Biochemist: The target is a bacterial ParB/Sulfiredoxin domain-containing protein: MPVIDLAWHLDLPFWANGGKPFKVRPSAVAADRSRYPAQWERTMAADLRFALHARTRSTGQVVILDGIHRLLKASILGWPTVNVRLLTEADLDDIAIAAPR

The starting binder is an antibody Fv, with heavy (HC) and light (LC) chains each numbered sequentially: VH: QVQLVQSGAEVKKPGSSVKVSCKASGGSSLFDAFSWVRQAPGQGLEWMGWIIQLLDIANYAQKFQGRVIITADESSNTAYMELNSLKSEDTAVYYCAKGSLRRISDDGFLSLSAIDIWGQGTMVTVSS VL: DIVLTQTPLSLPVSLGDQASISCRSSQSLLDSDGNTYFHWYLQKPGQSPKLLIYKVSNRASGVPDRFSGSGSGTDFTLKISRVEAEDLGVYFCSQVNSYALVTFGAGTKLELK

Co-folded model of the target and the binder:
């Protein structure tokens, strides 16, 4: 899947700052790695052999459920595409993402 | 200042459906979760389900699975709850509420921390 | 499903009294992240519920310090050191599990004697 079609995730505040969730944009980590050394190290350690896990919204837009560090690494390295696995309802139950019990 | 404003009261016949709207004034984000909670007259609070806007995934309490549809329209900052096959025991005030999200893992899993901001409630009366 | 049992269901008080409300969970609410996603809500007559205490002991914005929450695991308590007229209403305990399933206790009505 083209990285450019997923790049909008990098401008969302997915990552914590000072223990507070949803404060740091992945793009900010790429722009100033000295300010965010732990997130930079996790990004550079990400293994791009593994597919990102995603779901398609009702609008047709693909949303990443898992693999934002892999996406940022691919973007930094200039990769044109990444491997994406679209998860089913059964897959979501297995990974315990907001599933009903 | 965020406020949740719900659609007006409704009177329905058994077997029909109702769709209640909930608009977030002051905007919403993809990291918002909207919950629906109902309260029958003189009774306690009953959670019905929620939706995470980022994922466009709704989760339902088992009691309502198959009868309730929760949706969100990002462009209008509005969440909806539709309850089908209405019975007299569905007579209640229906609240929308906005929840605080949390991350279960650093790699992107999301859950709900708390329900925080509540709408004014919508009375739905089901009578023959 | 996780069941929350509140006691008492009705708590008659005089203004200035100390009040104590208990909530017991059918299973431990300690999350793997070390937090306990257990909360208290107050519903005043004719109003929507309002968040009072989050994560066991944290007062929500604007909540007076006469309210305190405590507990761990399965047993939780809300205390009001000096009841005021604005504190009257129904108190609900609530939990959110890691699958974002929400339950409420049956409620405790704090009312004048």
């Amino acid at each position: 899947m083209p990285v450019i079609d997923l790049a909008w995730h990098l401008d969302l505040p997915f990552w914590a700052n000072g223990g507070k969730p949803f404060k740091v944009r992945p793009s900010a980590v790429a722009a100033d790695r000295s300010r965010y050394p732990a997130q930079w190290e996790r990004t550079m350690a990400a293994d791009l052999r593994f597919a990102l896990h995603a779901r398609t919204r009702s609008t047709g837009q693909v949303v990443i459920l898992d693999g934002i560090h892999r996406l940022l690494k691919a973007s930094i390295l200039g990769w044109p595409t990444v491997n994406v696995r679209l998860l089913t309802e059964a897959d979501l139950d297995d990974i315990a993402i907001a599933a009903p019990r | 200042q965020v406020q949740l404003v719900q659609s007006g009261a409704e009177v329905k016949k058994p077997g029909s459906s109702v769709k209640v709207s909930c608009k977030a004034s002051g905007g919403s984000s993809l990291f918002d979760a909207f919950s629906w909670v109902r309260q029958a007259p003189g009774q306690g609070l009953e959670w019905m389900g929620w939706i995470i806007q980022l994922l466009d995934i709704a989760n339902y309490a088992q009691k309502f699975q198959g009868r309730v549809i929760i949706t969100a329209d990002e462009s209008s900052n509005t969440a909806y709850m539709e309850l089908n096959s209405l019975k007299s025991e569905d007579t209640a005030v229906y609240y929308c509420a906005k929840g605080s999200l949390r991350r279960i893992s650093d790699d992107g899993f999301l859950s709900l921390s708390a329900i925080d901001i509540w709408g004014q409630g919508t009375m739905v009366t089901v009578s023959s | 499903d996780i069941v929350l049992t509140q006691t008492p269901l009705s708590l008659p008080v005089s203004l200035g009294d100390q009040a104590s409300i208990s909530c017991r969970s059918s299973q431990s609410l300690l999350d793997s992240d070390g937090n306990t996603y257990f909360h208290w809500y107050l519903q005043k007559p004719g109003q929507s519920p309002k968040l009072l205490i989050y994560k066991v002991s944290n007062r929500a914005s604007g909540v007076p310090d006469r309210f305190s929450g405590s507990g761990s695991g399965t047993d939780f308590t809300l205390k009001i050191s000096r009841v005021e007229a604005e504190d009257l209403g129904v108190y609900f305990c609530s939990q959110v599990n890691s699958y974002a399933l929400v339950t409420f206790g049956a409620g405790t009505k704090l009312e004048l004697k």

What is the site like?

Structural biologist: The target offers hydrophobic loop residues such as Phe14 and Phe22, strands bearing Arg55, Arg57 and Leu65, and helices bearing Arg42, His69 and Ile95. Every structure and binding outcome here is computed, and none is measured.

Biochemist: Does binding rise after HC p.Leu30Pro/p.Asp107Pro?

Structural biologist: These sit in CDR-H1 and CDR-H3, with unknown contacts because the starting antibody cannot be placed reliably. No, predicted binding falls. The mutant's placement is equally uncertain, so contacts offer no explanation.

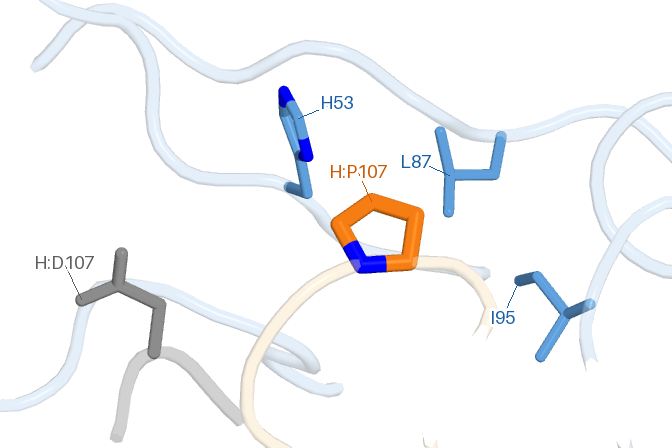
HC p.Asp107Pro near target His53, Leu87 and Ile95, with the old binder overlaid on the new pose, the old side chain gray, the new orange and target residues blue. The close-ups each come from a single predicted structure, whose polar contacts are dashed; the text goes by what most predictions agree on, which may be fewer bonds.

Biochemist: Does HC p.Phe109Leu/LC p.Leu101Pro weaken binding?

Structural biologist: Neither CDR3 residue has known partners. No, predicted binding looks unaffected. The pose remains unresolved, and the starting design stays the parent, meaning the best so far.

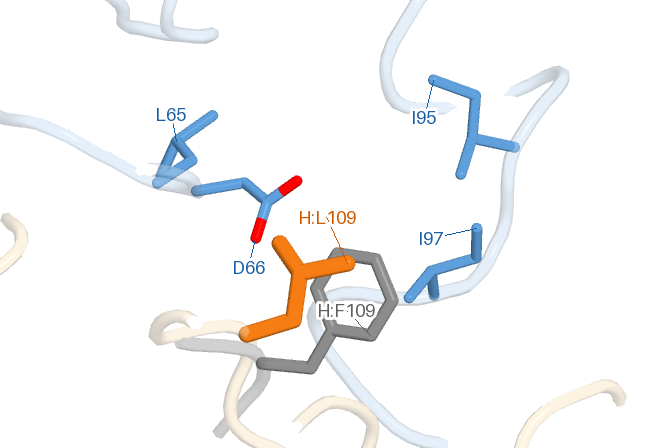
HC p.Phe109Leu with target Leu65, Asp66, Ile95 and Ile97.

Biochemist: Does HC p.Leu54Val/p.Leu55Lys/p.Leu101Gly gain or lose affinity?

Structural biologist: These leucines, two in CDR-H2 and one in CDR-H3, have no assignable contacts. The design loses predicted affinity. Removing hydrophobic surface may matter, but there is no dependable pose to support that.

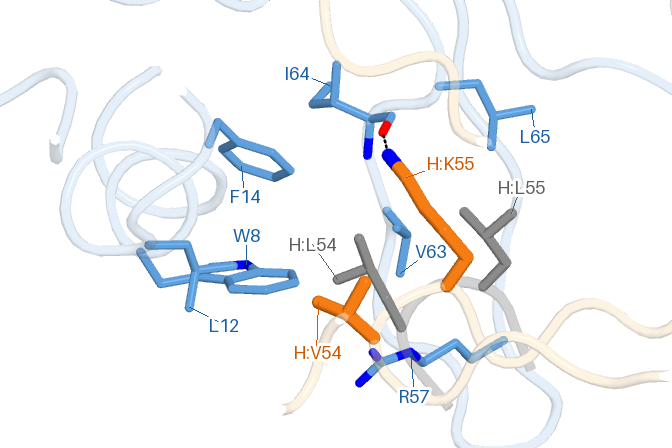
HC p.Leu54Val/p.Leu55Lys with target Trp8, Phe14, Val63 and Leu65.

Biochemist: How does HC p.Phe109Tyr/LC p.Tyr99Ser compare with the parent?

Structural biologist: The old CDR3 contacts are again unknown. It outperforms the parent in prediction and replaces it. A credible pose appears: HC Tyr109 hydrogen-bonds to target His53 and lies against Leu65, Asp66 and Ile95, while LC Ser99 grazes target Ala96. The new hydrogen bond, reduced light-chain bulk or both could be responsible.

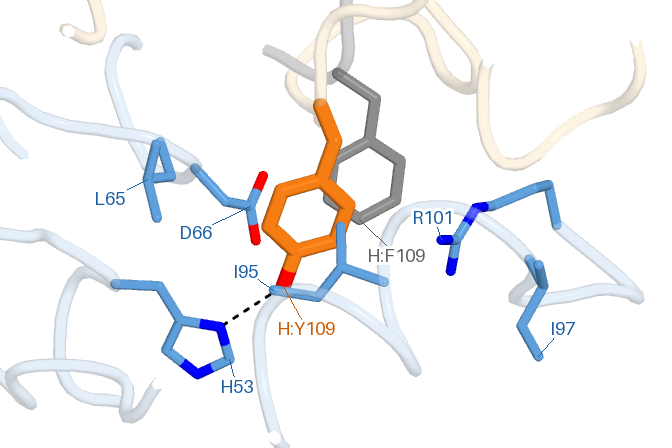
HC p.Phe109Tyr with target His53, Leu65, Asp66 and Ile95.

Biochemist: Does HC p.Phe31Tyr/p.Tyr109Gly hurt or help?

Structural biologist: HC Phe31, in CDR-H1, rests against target Leu12, Pro13, Phe14 and Phe22, and HC Tyr109 has the contacts just described. The pair hurts predicted binding badly. The pose becomes unreliable, perhaps because glycine removes a contacting ring while tyrosine brings a hydroxyl to a nonpolar patch.

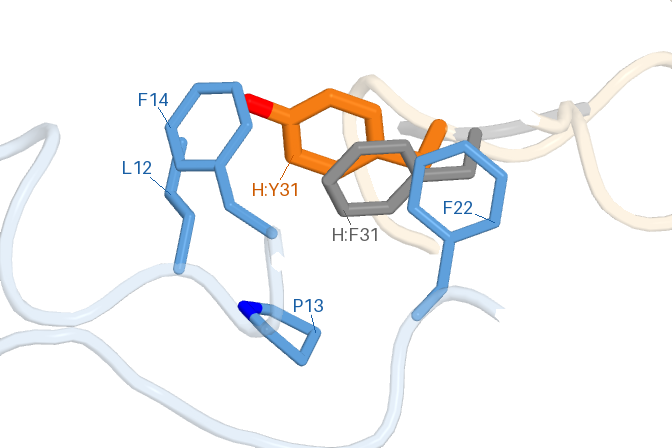
HC p.Phe31Tyr with target Leu12, Pro13, Phe14 and Phe22.

Biochemist: If I drop HC p.Leu55Tyr/p.Ile104Asp, do I miss a better binder?

Structural biologist: HC Leu55 touches target Val63 and Leu65, and its backbone hydrogen-bonds to Arg55. HC Ile104, in CDR-H3, skims target Ala96 and Arg101. Yes, keep it as the new parent; it is predicted to bind better. HC Tyr55 retains the backbone bond, meets target Leu65 and Ile97, and adds a hydrogen bond to the Leu65 backbone. That may explain the gain, although HC Asp104, without a stable partner, could contribute indirectly.

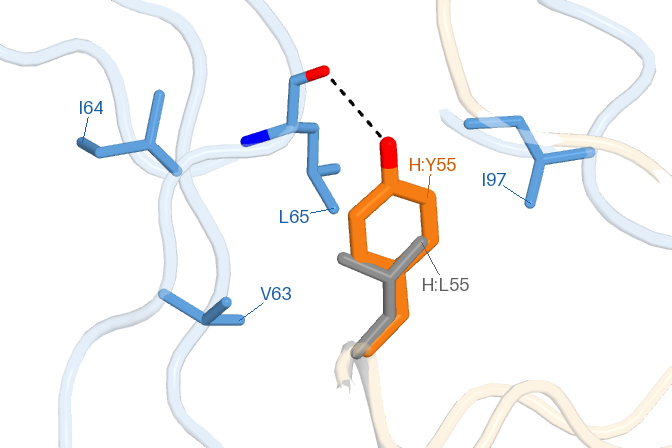
HC p.Leu55Tyr with target Val63, Leu65 and Ile97.

Biochemist: Does binding rise with HC p.Asp107Asn/p.Leu110Asp?

Structural biologist: In CDR-H3, Asp107 forms a salt bridge with target Arg42 and a hydrogen bond with His69, while HC Leu110 covers target Phe22. No, computed binding falls. The pose shifts, HC Asn107 bonds to the target Ile68 backbone, and HC Asp110 hardly reaches Phe22. Losing a charge pair and a hydrophobic contact probably outweighs the packing gained elsewhere.

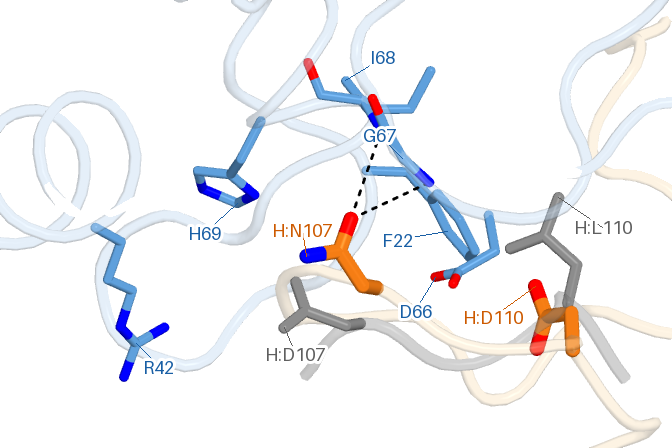
HC p.Asp107Asn/p.Leu110Asp with target Phe22, Arg42, Ile68 and His69.

Biochemist: Is binding weakened by HC p.Phe31Leu/HC p.Ile57Leu/LC p.Leu101Glu?

Structural biologist: HC Phe31 occupies its nonpolar patch, HC Ile57 in CDR-H2 contacts target Arg55, Leu65, Leu92 and Ile97, and LC Leu101 has no lasting partner. No, predicted binding strengthens, making this the parent. HC Leu31 keeps only target Pro13 and Phe14, HC Leu57 loses target Leu65, and LC Glu101 reaches target Pro100. These contacts do not readily explain the gain.

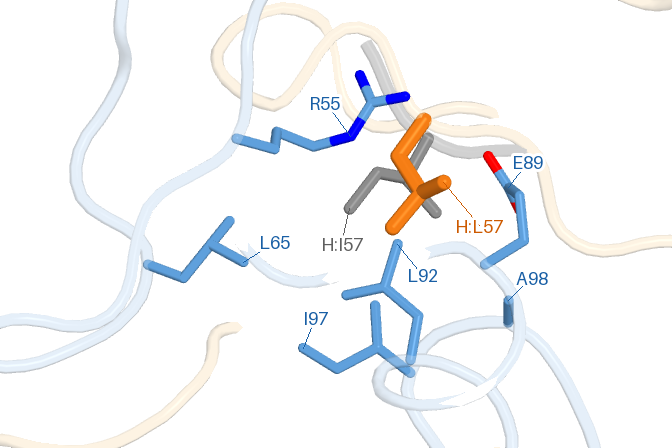
HC p.Ile57Leu with target Arg55, Leu65, Leu92 and Ile97.

Biochemist: Tell me whether HC p.Leu31Phe/p.Tyr109Phe gains or loses affinity.

Structural biologist: HC Leu31 touches target Pro13 and Phe14; HC Tyr109 bonds to target His53 and contacts Leu65, Asp66, Ile95 and Ile97. This double reversion gains predicted affinity and is carried forward. HC Phe31 recovers target Leu12 and Phe22, while HC Phe109 gives up the hydrogen bond and settles among target Leu65, Leu87 and Ile95. Better hydrophobic matching at either position is plausible.

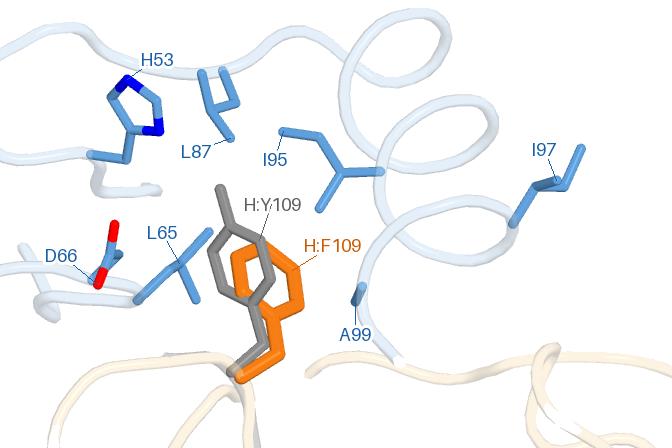
HC p.Tyr109Phe with target His53, Leu65, Leu87 and Ile95.

Biochemist: How does HC p.Leu54Phe/p.Phe109Tyr compare with that parent?

Structural biologist: HC Leu54 fits against target Trp8, Phe14 and Val63, with a backbone bond to Arg57, and HC Phe109 sits in its aliphatic cluster. Predicted affinity falls far short of the parent's. HC Phe54 adds target His9 and Leu12, while HC Tyr109 regains target His53 and Asp66 but loses Leu87 and Ile95. Crowding at 54 or poorer packing at 109 may be responsible, though tyrosine is tolerated there in earlier parents.

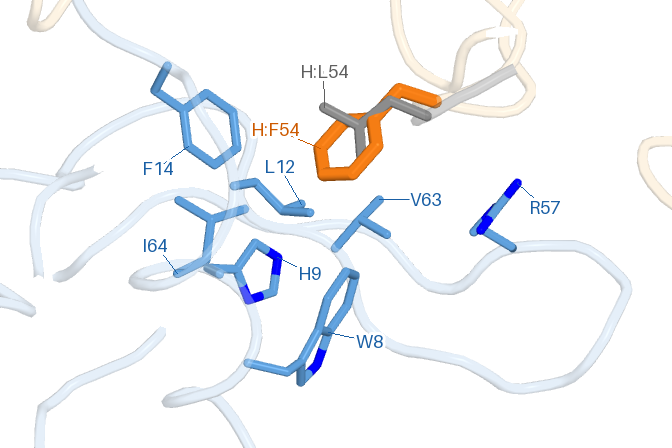
HC p.Leu54Phe with target Trp8, His9, Leu12, Phe14 and Val63.

Biochemist: Say whether HC p.Phe31Leu/p.Phe109Pro hurts or helps.

Structural biologist: The two rings cover the patches around target Phe14 and Leu65, respectively. The pair is predicted to hurt. HC Leu31 loses target Leu12, and HC Pro109 only brushes Leu65. A new backbone bond between HC Asp107 and target Gly67 apparently cannot repay the lost packing.

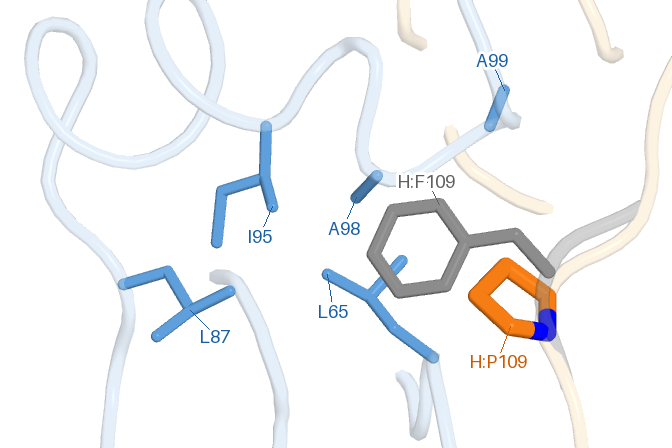
HC p.Phe109Pro with target Leu65, Leu87 and Ile95.

Biochemist: Would dropping HC p.Arg103Val/p.Asp104Gly mean missing a better binder?

Structural biologist: These CDR-H3 residues make only glancing contacts, Arg103 with target Phe14 and Asp104 with target Pro100 and Arg101. No, drop it; modelled binding declines. HC Val103 meets target Phe22 and HC Gly104 holds nothing steadily, while HC Asp106 loses its packing with target Trp15 and its bond to Gln39. The replaced residues may help shape the loop.

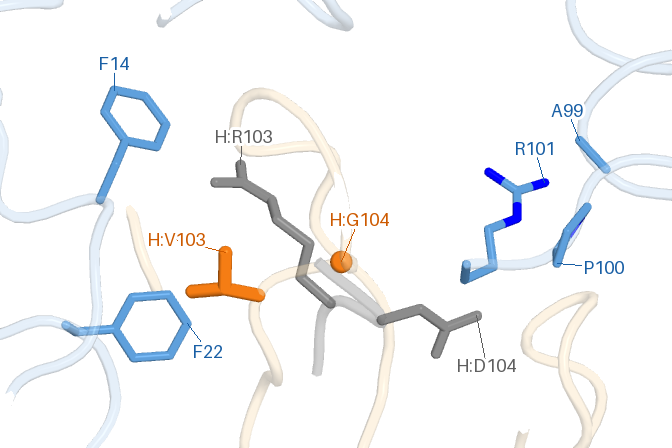
HC p.Arg103Val/p.Asp104Gly with target Phe14, Phe22, Pro100 and Arg101.

Biochemist: Does HC p.Leu101Phe/p.Phe109Pro raise binding?

Structural biologist: HC Leu101 leans on target Phe22, and HC Phe109 on target Leu65, Leu87 and Ile95. No, predicted binding falls sharply. HC Phe101 scarcely meets Phe22, and HC Pro109 moves to target Ala98. The shifted pose makes some new contacts but costs HC Asp56 and Leu57 their hold on target Arg55, suggesting that a distorted CDR-H3 also displaces CDR-H2.

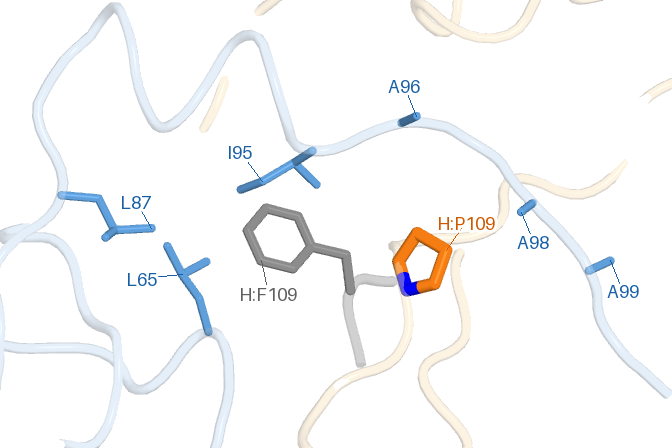
HC p.Phe109Pro with target Leu65, Leu87, Ile95 and Ala98.

Biochemist: Does HC p.Asp104Leu/LC p.Ser98Thr weaken binding?

Structural biologist: HC Asp104 grazes target Pro100 and Arg101; LC Ser98, in CDR-L3, skims target Ala96, Ile97 and Pro100. Yes, it is predicted to. HC Leu104 finds no stable partner, and LC Thr98 brushes only Ala96. HC Asp106 again loses its packing with target Trp15 and its bond to Gln39, hinting that aspartate at 104 helps position it.

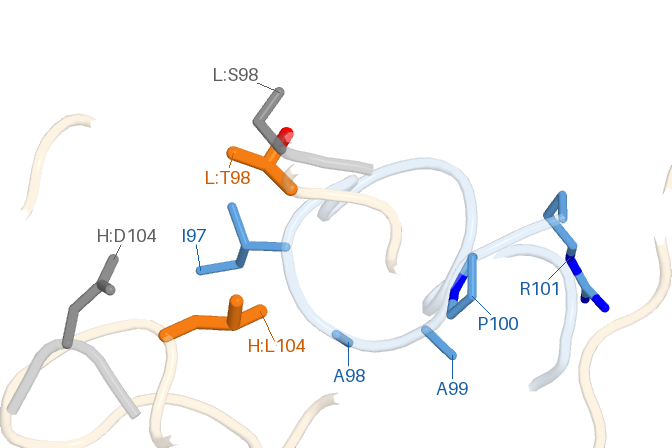
HC p.Asp104Leu/LC p.Ser98Thr with target Ile97, Pro100 and Arg101.

Biochemist: Is affinity gained or lost with HC p.Phe31Tyr/p.Phe109Trp?

Structural biologist: Both phenylalanines lie on their hydrophobic patches, around target Phe14 and Leu65. Much predicted affinity is lost. No trustworthy pose remains, possibly because the added bulk or polarity fits one or both patches poorly.

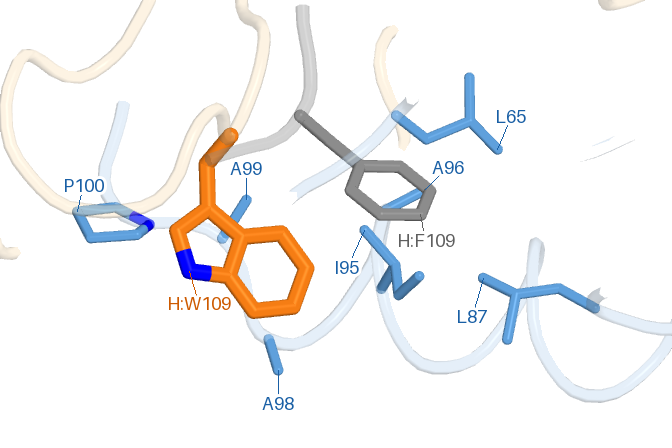
HC p.Phe109Trp with target Leu65, Leu87 and Ile95.

Biochemist: How does HC p.Leu57Pro/HC p.Leu101Asp/LC p.Ser32Ala compare with the parent?

Structural biologist: HC Leu57 contacts target Arg55 and Leu92, HC Leu101 meets target Phe22, and LC Ser32 in CDR-L1 grazes target Arg101. Its predicted affinity is far below the parent's. HC Pro57 just reaches Arg55, and the other new residues make no lasting contact. As the pose shifts, HC Asp56 loses bonds to target Arg55 and the Ser58 backbone, and HC Phe109 leaves target Leu65. Proline may distort CDR-H2, and aspartate probably suits Phe22 poorly.

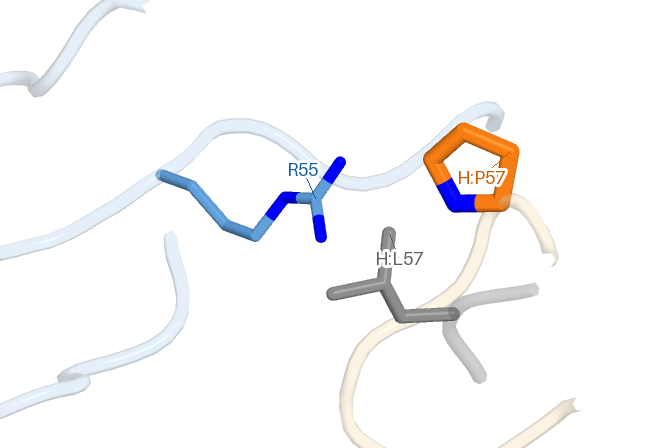
HC p.Leu57Pro with target Arg55, the old binder overlaid on the new pose.

Biochemist: Which design is best overall?

Structural biologist: The parent left by the double reversion, which is predicted to bind far better than the start, with a confidently modelled interface. It carries HC p.Leu55Tyr/p.Ile57Leu/p.Ile104Asp and LC p.Tyr99Ser/p.Leu101Glu: VH: QVQLVQSGAEVKKPGSSVKVSCKASGGSSLFDAFSWVRQAPGQGLEWMGWIIQLYDLANYAQKFQGRVIITADESSNTAYMELNSLKSEDTAVYYCAKGSLRRDSDDGFLSLSAIDIWGQGTMVTVSS VL: DIVLTQTPLSLPVSLGDQASISCRSSQSLLDSDGNTYFHWYLQKPGQSPKLLIYKVSNRASGVPDRFSGSGSGTDFTLKISRVEAEDLGVYFCSQVNSSAEVTFGAGTKLELK

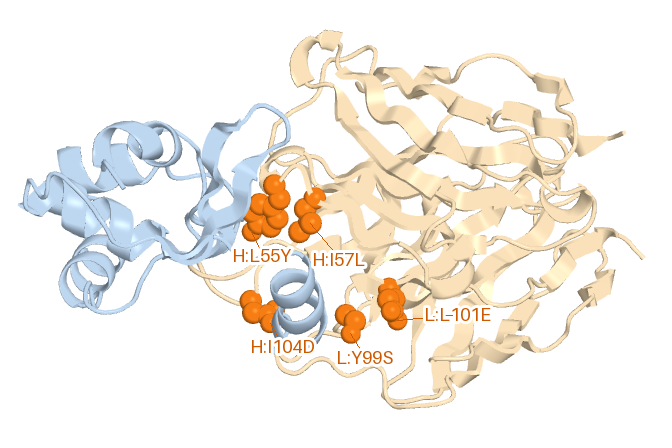
The final complex, with the target pale blue, the binder pale orange and side chains differing from the start as orange spheres.

Biochemist: What does this target want from a binder?

Structural biologist: The predictions favor a heavy-chain interface with well-fitted hydrophobic side chains: HC Phe31 and Leu54 around target Phe14, HC Leu101 and Leu110 on target Phe22, and HC Phe109 among target Leu65, Leu87 and Ile95. They favor HC Tyr55 and Leu57 within a CDR-H2 whose backbone bonds to target Arg55 and Arg57. Acidic residues supply polar anchors: HC Glu74 pairs with target Arg57, HC Asp106 with target Arg42, and HC Asp107 hydrogen-bonds to target His69, with HC Asp104 perhaps supporting the loop.

They disfavor designs with proline at HC 57 or 109, glycine or tryptophan at 109, tyrosine at 31, phenylalanine at 54, or aspartate facing target Phe22. Because every design combines mutations, each single-position preference remains an inference.